# Substitutions in a minibinder against a Planococcus sigma factor

The target is an RNA polymerase sigma factor from Planococcus, possibly a single domain of it.

Target sequence: MTTNQELRTIHMVKDKASFEAFYNKYEYFLFNIAYKLTGDKDQSEVLLTKVFKRIKEHPSDLFEASTKNPTFTLFELTVRVHKENCQSLYP

Starting binder sequence: MSRRERRRLLRQAARLALREEGASAEETEAMMRRLRALPPEASDQEVIMAVLDLLLEVQREKARRAN

Structure prediction before any mutation:
């Protein structure tokens, strides 16, 4: 329950204002992860765009597992999308 | 969920991520010792950054073997 604010923020990604609050809260953290993964500012922004698109499309996957840490869930998603990007470079 | 319980679940998820990335069981356990050694007051974000550093270490070793 100590992450209730983060969970409520994730649950509210359905509307524009809630999504902006979510984005502002996690942007710095997720960008640091993305930059460590890609080594490049532009690729990091591409990766984050895909991550946030995935969150918007499948928000229930991020927070209906109420026992999961939402910060770690966002990290896991970022790593997974990055791996998918690397695989798709050679279709 | 308590902070202690959340930290335990974080470490459990990290172990699975390290194995999925290709670390051996022995490598994974050594890395898990480093995560357990983090201060109990470390934030979830600090712990996750440490996990990322470990995953990148595994990835670098995998790339070295591929050369």
């Amino acid at each position: 329950m100590t992450t209730n604010q983060e969970l409520r923020t994730i649950h509210m990604v359905k509307d524009k204002a809630s999504f902006e609050a979510f984005y502002n809260k996690y942007e710095y953290f997720l960008f640091n992860i993305a930059y460590k993964l890609t080594g490049d500012k532009d690729q990091s922004e591409v990766l984050l765009t895909k991550v946030f698109k995935r969150i918007k499309e499948h928000p229930s996957d991020l927070f209906e597992a109420s026992t999961k840490n939402p910060t770690f869930t966002l990290f896991e998603l970022t790593v997974r999308v990055h791996k998918e990007n690397c695989q798709s470079l050679y279709p | 969920m308590s902070r202690r319980e959340r930290r335990r679940l974080l470490r459990q998820a990290a172990r699975l991520a390290l194995r999925e990335e290709g670390a051996s069981a022995e490598e994974t356990e050594a890395m898990m010792r480093r995560l357990r050694a983090l201060p109990p007051e470390a934030s979830d974000q600090e712990v996750i950054m440490a996990v990322l550093d470990l995953l990148l270490e595994v990835q670098r070793e995998k790339a070295r073997r591929a050369n």

All structures and binding outcomes described here are computed predictions, not measurements.

## p.Ile48Trp

Q: Binder Ile48, on helix 3, sits against target Phe29, Thr71, Phe72 and Phe75. Is p.Ile48Trp something I'd regret ordering?

A: Probably; predicted binding is worse than for the starting design, which remains the current lead. The variant has no reliable placement on the target. Tryptophan may be too bulky to fit among these aromatic rings.

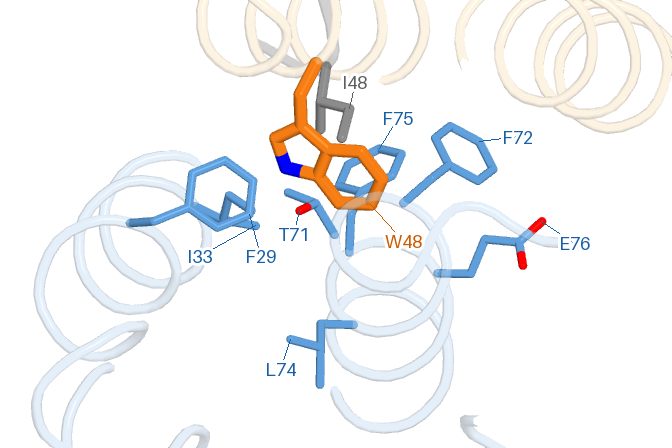
p.Ile48Trp is overlaid on the earlier pose near target Phe29, Thr71, Phe72 and Phe75, with the old side chain gray, the new one orange and target residues blue. In every panel, a dashed line is a polar contact in that particular model; only those that persist from model to model count as bonds in the text.

## p.Leu56Lys

Q: Binder Leu56, on helix 3, only grazes target Lys36 and Leu37. If you don't mind my asking, does p.Leu56Lys loosen the binder's hold?

A: Yes, the predicted hold is reduced, and the binder's position becomes uncertain. A new positive charge beside target Lys36 could be repelled.

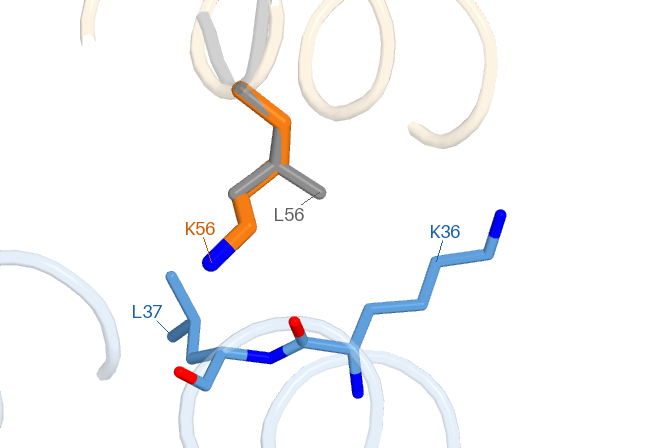
p.Leu56Lys is overlaid on the earlier pose beside target Lys36 and Leu37.

## p.Glu21Ala/p.Asp53Glu

Q: Binder Glu21 (helix 1) and Asp53 (helix 3) form salt bridges with target Lys83 and Lys36, respectively. Would dropping p.Glu21Ala/p.Asp53Glu from the panel mean missing a better binder?

A: No, drop it; predicted binding declines, and no convincing complex emerges. Alanine cannot form a salt bridge, and the longer glutamate may misplace its charge, but neither substitution can be blamed alone.

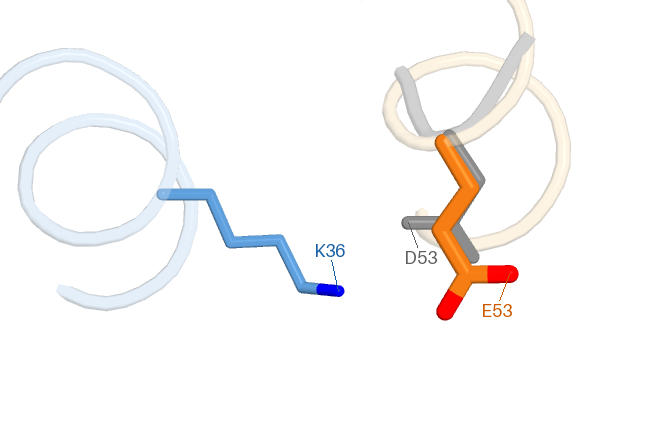
p.Asp53Glu is overlaid on the earlier pose beside target Lys36.

## p.Asp44Tyr

Q: Binder Asp44, on helix 3, hydrogen-bonds to Asn69 in a target loop. Is binding lower or higher after p.Asp44Tyr?

A: Lower, in the prediction, with the docking left in doubt. A large aromatic side chain probably cannot reproduce the short polar contact of aspartate.

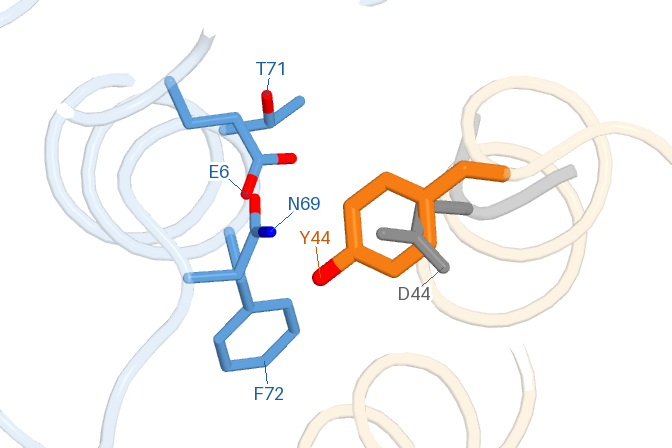
p.Asp44Tyr is shown with target Glu6, Asn69, Thr71 and Phe72.

## p.Leu52Met

Q: Binder Leu52, on helix 3, nestles among target Ile33, Lys36, Leu37 and Phe75. Is the p.Leu52Met variant worse at binding than the current lead?

A: Yes, it is predicted to be worse, and its contacts cannot be assigned reliably. Methionine is also hydrophobic, but its flexible, unbranched chain may fill this space less snugly.

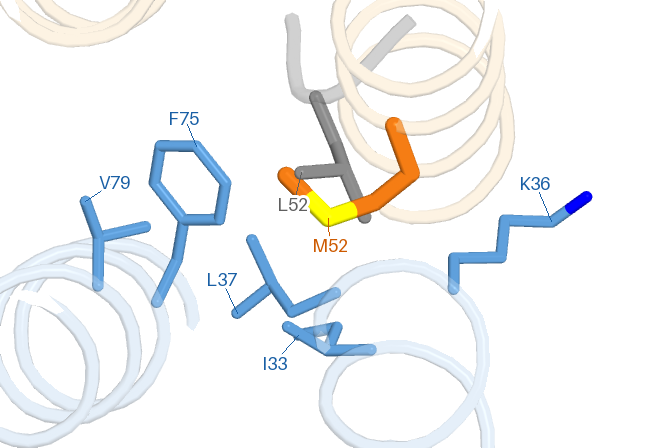
p.Leu52Met is shown with target Ile33, Lys36, Leu37 and Phe75.

## p.Asp53Gln

Q: Binder Asp53 pairs its charge with target Lys36. Would I regret ordering p.Asp53Gln?

A: Probably; computed binding gets worse, with no dependable bound arrangement. Glutamine is neutral, so losing the salt bridge is a plausible cause, though its extra length could also matter.

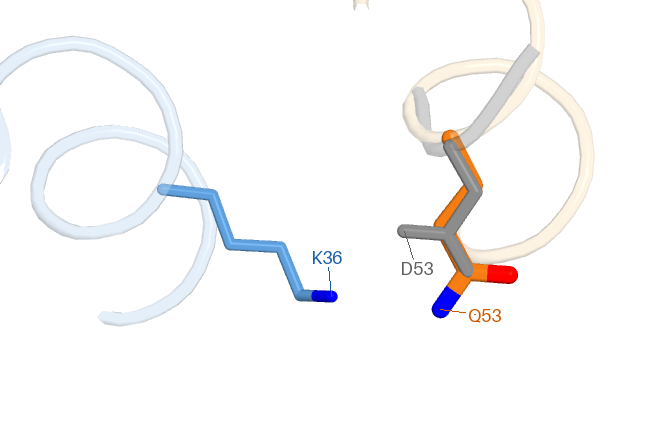
p.Asp53Gln is overlaid on the earlier pose next to target Lys36.

## p.Ala13Phe

Q: Binder Ala13, on helix 1, rests against target Phe72. May I ask whether p.Ala13Phe reduces the hold on the target?

A: Yes, the modelled hold weakens, and where the binder sits is unclear. Alanine's methyl group already reaches the target, so a whole ring may crowd the helices apart.

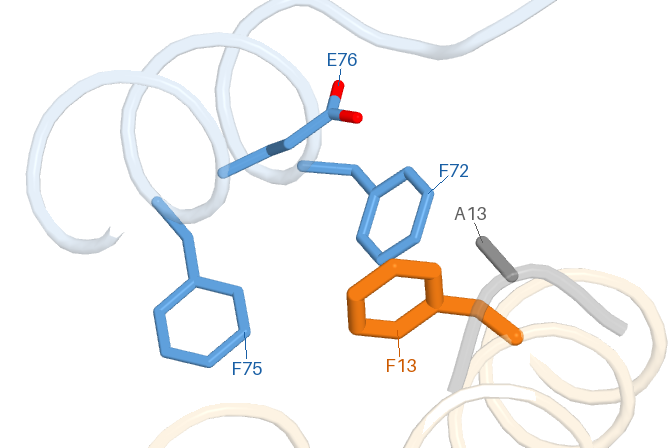
p.Ala13Phe is shown with target Phe72, Phe75 and Glu76.

## p.Gln45Arg

Q: Binder Gln45, on helix 3, leans on target Phe29. I'm tempted to drop p.Gln45Arg. Would I miss a better binder?

A: No, binding is expected to decline, and the variant lacks a trustworthy pose. Arginine's length and charge may suit this aromatic contact poorly.

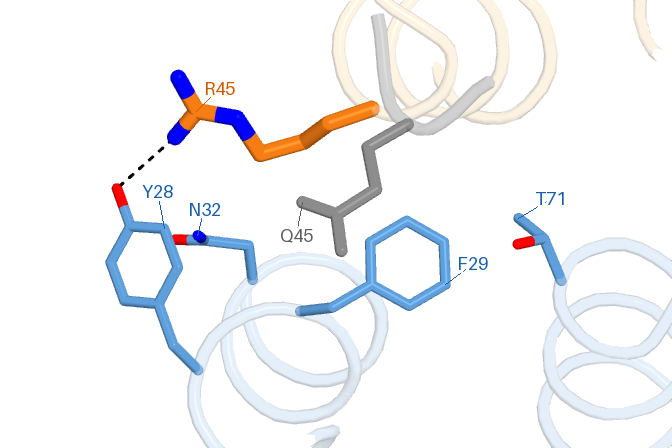
p.Gln45Arg is shown with target Tyr28, Phe29, Asn32 and Thr71.

## p.Gln45Trp

Q: With p.Gln45Trp, the same binder glutamine beside target Phe29 becomes aromatic. Is binding lower or higher?

A: Predicted binding is lower, again without a well-defined complex. Since arginine and tryptophan both fare worse, limited room is a possible shared explanation.

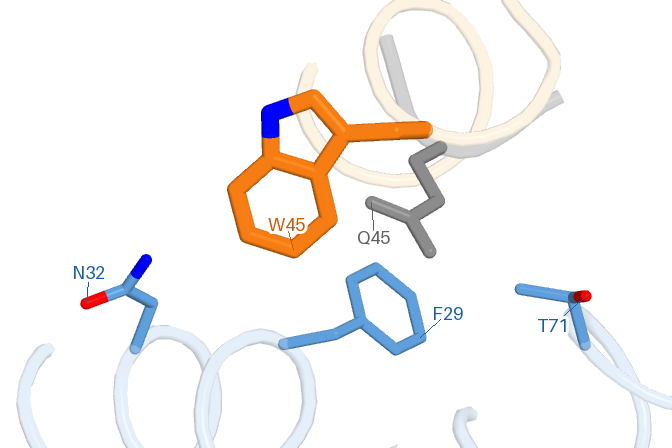
p.Gln45Trp is overlaid on the earlier pose near target Phe29, Asn32 and Thr71.

## p.Leu9Phe/p.Glu21Asp

Q: On binder helix 1, Leu9 brushes target loop residue Thr67, and Glu21 bridges to target Lys83. Does p.Leu9Phe/p.Glu21Asp bind worse than the current lead?

A: Yes, it is modelled as worse, so the starting design stays. The interface is too uncertain to read. Phenylalanine might crowd the loop, or aspartate might fall short of the lysine; the pair does not separate these possibilities.

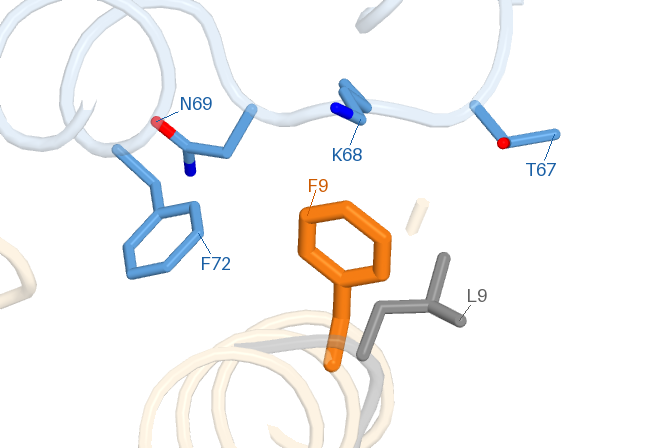
p.Leu9Phe is shown with target Thr67, Lys68, Asn69 and Phe72.

## p.Val51Thr

Q: Binder Val51, on helix 3, lies against target Phe75. Is p.Val51Thr something I'd regret ordering, binding-wise?

A: No, it greatly improves predicted binding and becomes the current lead. Thr51 still lies against Phe75, so the contacts do not explain the gain. Threonine keeps valine's branched shape while swapping a methyl for a hydroxyl, which presumably preserves the fit.

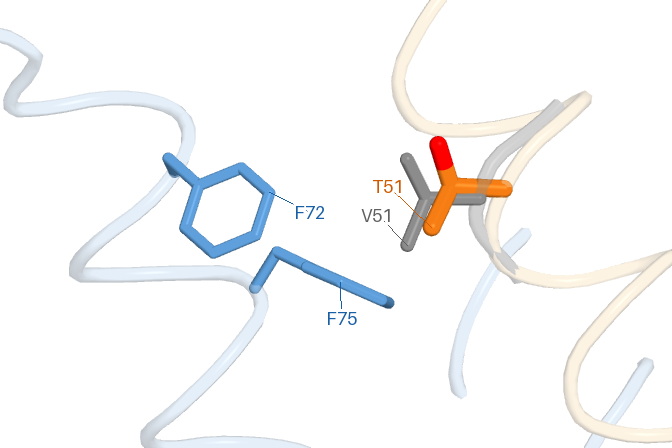
p.Val51Thr is shown with target Phe72 and Phe75.

## p.Glu20Arg/p.Leu55Tyr

Q: Binder Glu20 (helix 1) has no consistent target contact, while Leu55 (helix 3) touches target Phe75. Forgive my asking, but does p.Glu20Arg/p.Leu55Tyr reduce the hold?

A: No, the predicted hold becomes much firmer, and both substitutions join Thr51 in the current lead. Arg20 forms a salt bridge with target Glu76, and Tyr55 settles against target Val79. The charge reversal may turn repulsion into attraction, while the ring may extend the hydrophobic contact. Neither is tested alone, so their shares are unknown.

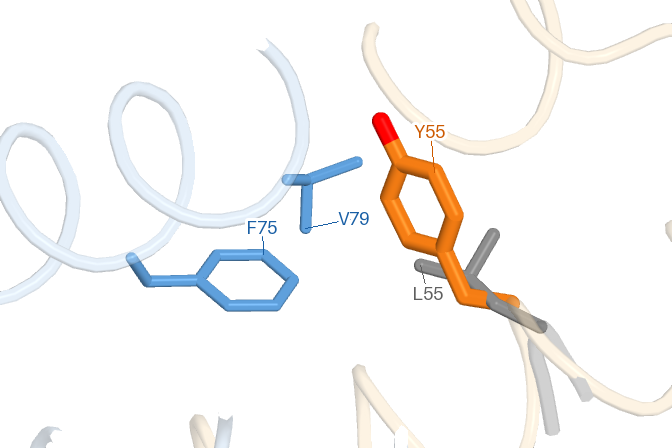
p.Leu55Tyr is shown with target Phe75 and Val79.

## p.Glu21Arg/p.Ile48Val

Q: Binder Glu21 pairs with target Lys83, and binder Ile48 contacts target Phe29, Thr71, Phe72 and Phe75. Would skipping p.Glu21Arg/p.Ile48Val mean missing a better binder?

A: No, it is predicted to bind about the same, and neither substitution is kept. Arg21 finds no lasting partner, Val48 retains isoleucine's contacts, and binder Asp44 and Gln45 gain contact with target Thr71. The Lys83 salt bridge may be dispensable in this design, or the added packing may offset its loss.

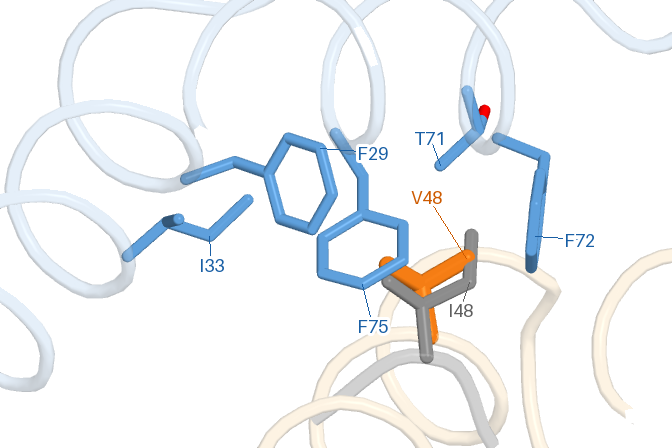
p.Ile48Val is shown with target Phe29, Thr71, Phe72 and Phe75.

## p.Leu54Ile

Q: Binder Leu54, on helix 3, makes no sustained contact with the target. Is binding lower or higher after p.Leu54Ile?

A: Lower, as computed, so leucine stays. Ile54 does not engage the target either, and the contacts offer no explanation. Isoleucine branches close to the backbone and favors helices less, which might unsettle helix 3.

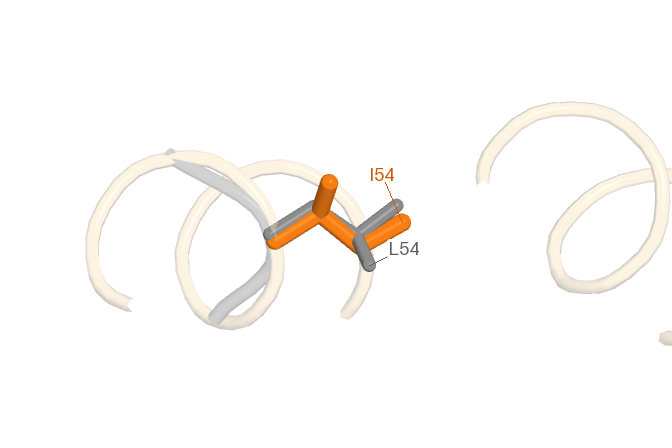
p.Leu54Ile is shown with no target residue near enough to draw.

## p.Ala17Phe

Q: Binder Ala17, on helix 1, only just reaches target Phe72 and Glu76. Is the p.Ala17Phe variant worse at binding than the current lead?

A: No, it is predicted to be better and takes over as the current lead. Phe17 fits against target Phe72, Phe75, Glu76 and Val79, and binder Tyr55 now also reaches target Leu37. The ring probably fills space that alanine leaves empty, unlike at binder position 13, where alanine is already in close contact.

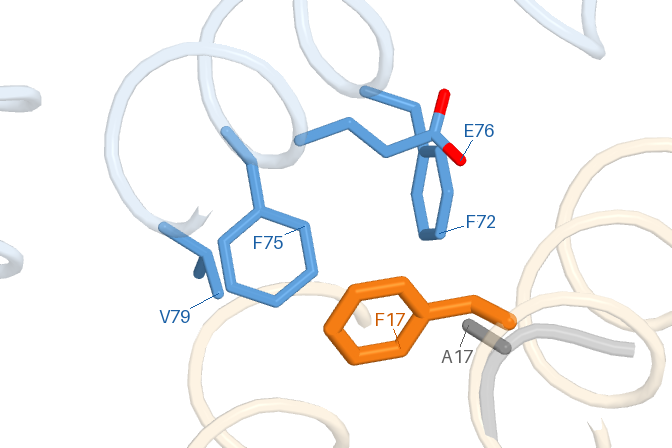
p.Ala17Phe is shown with target Phe72, Phe75, Glu76 and Val79.

## p.Ile48Val

Q: Binder Ile48 still sits among target Phe29, Thr71, Phe72 and Phe75. Would I regret ordering p.Ile48Val by itself?

A: Not really; predicted binding is essentially unchanged, and the current lead keeps isoleucine. Val48 touches the same residues, and binder Asp44 picks up target Thr71. The site seems to tolerate a slightly smaller branched side chain.

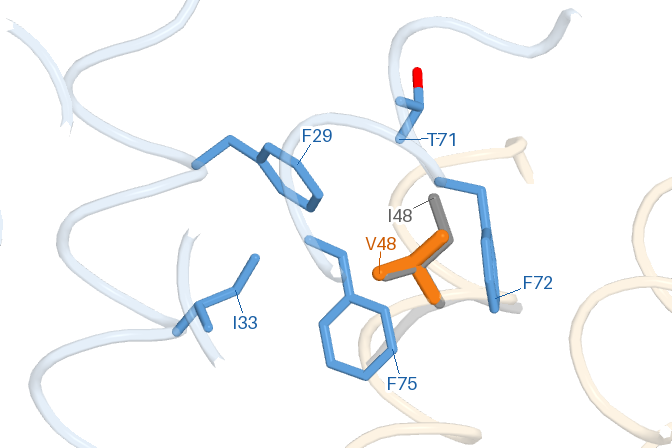
p.Ile48Val appears among target Phe29, Ile33, Thr71, Phe72 and Phe75.

## p.Thr28Val/p.Ile48Val

Q: Binder Thr28, on helix 2, has no regular target partner, while Ile48 meets target Phe29, Thr71, Phe72 and Phe75. May I ask whether p.Thr28Val/p.Ile48Val reduces the hold?

A: No, the modelled hold is about the same, and the pair is not carried forward. Val28 stays out of the interface, Val48 keeps the existing contacts, and binder Asp44 again gains target Thr71. The resemblance to p.Ile48Val alone suggests that p.Thr28Val has little effect.

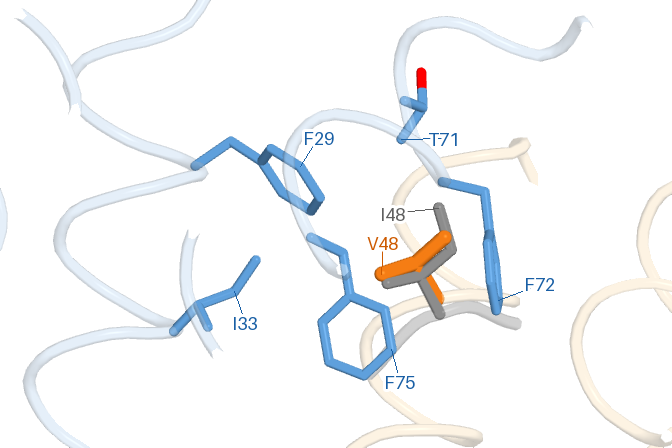
p.Ile48Val from this pair is shown with target Phe29, Thr71, Phe72 and Phe75.

## What this target wants from a binder

The best design overall is p.Ala17Phe/p.Glu20Arg/p.Val51Thr/p.Leu55Tyr. It is predicted to bind far better than the starting design, with a confidently modelled interface.

Final binder sequence: MSRRERRRLLRQAARLFLRREGASAEETEAMMRRLRALPPEASDQEVIMATLDLYLEVQREKARRAN

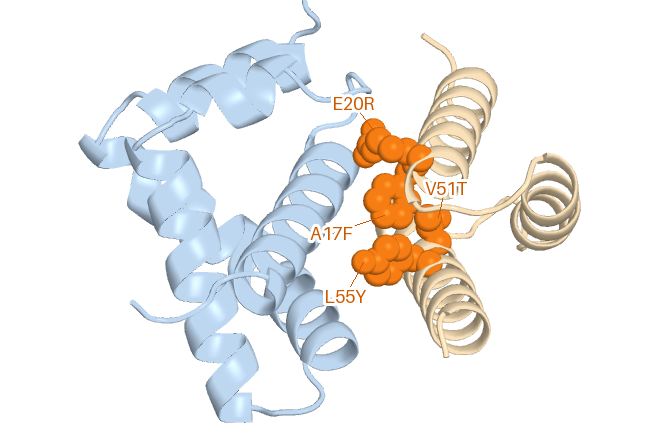
The whole final complex is shown with the target pale blue, the binder pale orange and side chains that differ from the start as orange spheres.

The predictions favor a binder whose helices 1 and 3 cover the target's hydrophobic surface around Phe29, Phe72, Phe75 and Val79. On binder helix 1, that means Leu10, Ala13 and Ala14 against target Phe72, with an aromatic ring at position 17. On helix 3, it means isoleucine or valine at 48, threonine at 51 and leucine at 52, with Met49 against target Asn32 and Lys36. Binder Tyr55, beside target Leu37 and Val79, is favored jointly with Arg20, opposite target Glu76.

Around this core, the predictions favor keeping binder Asp44 for target Asn69, Gln45 for target Phe29 and Asp53 for target Lys36. Binder Glu21 pairs with target Lys83 but may not be essential.

They argue against larger side chains at binder positions 13, 44, 45 and 48, methionine at 52, glutamine at 53, isoleucine at 54 and lysine at 56. Except for position 54, those warnings come from the starting design, whose interface may be especially easy to disrupt. Added bulk looks most promising where a small side chain faces the target and leaves room to spare.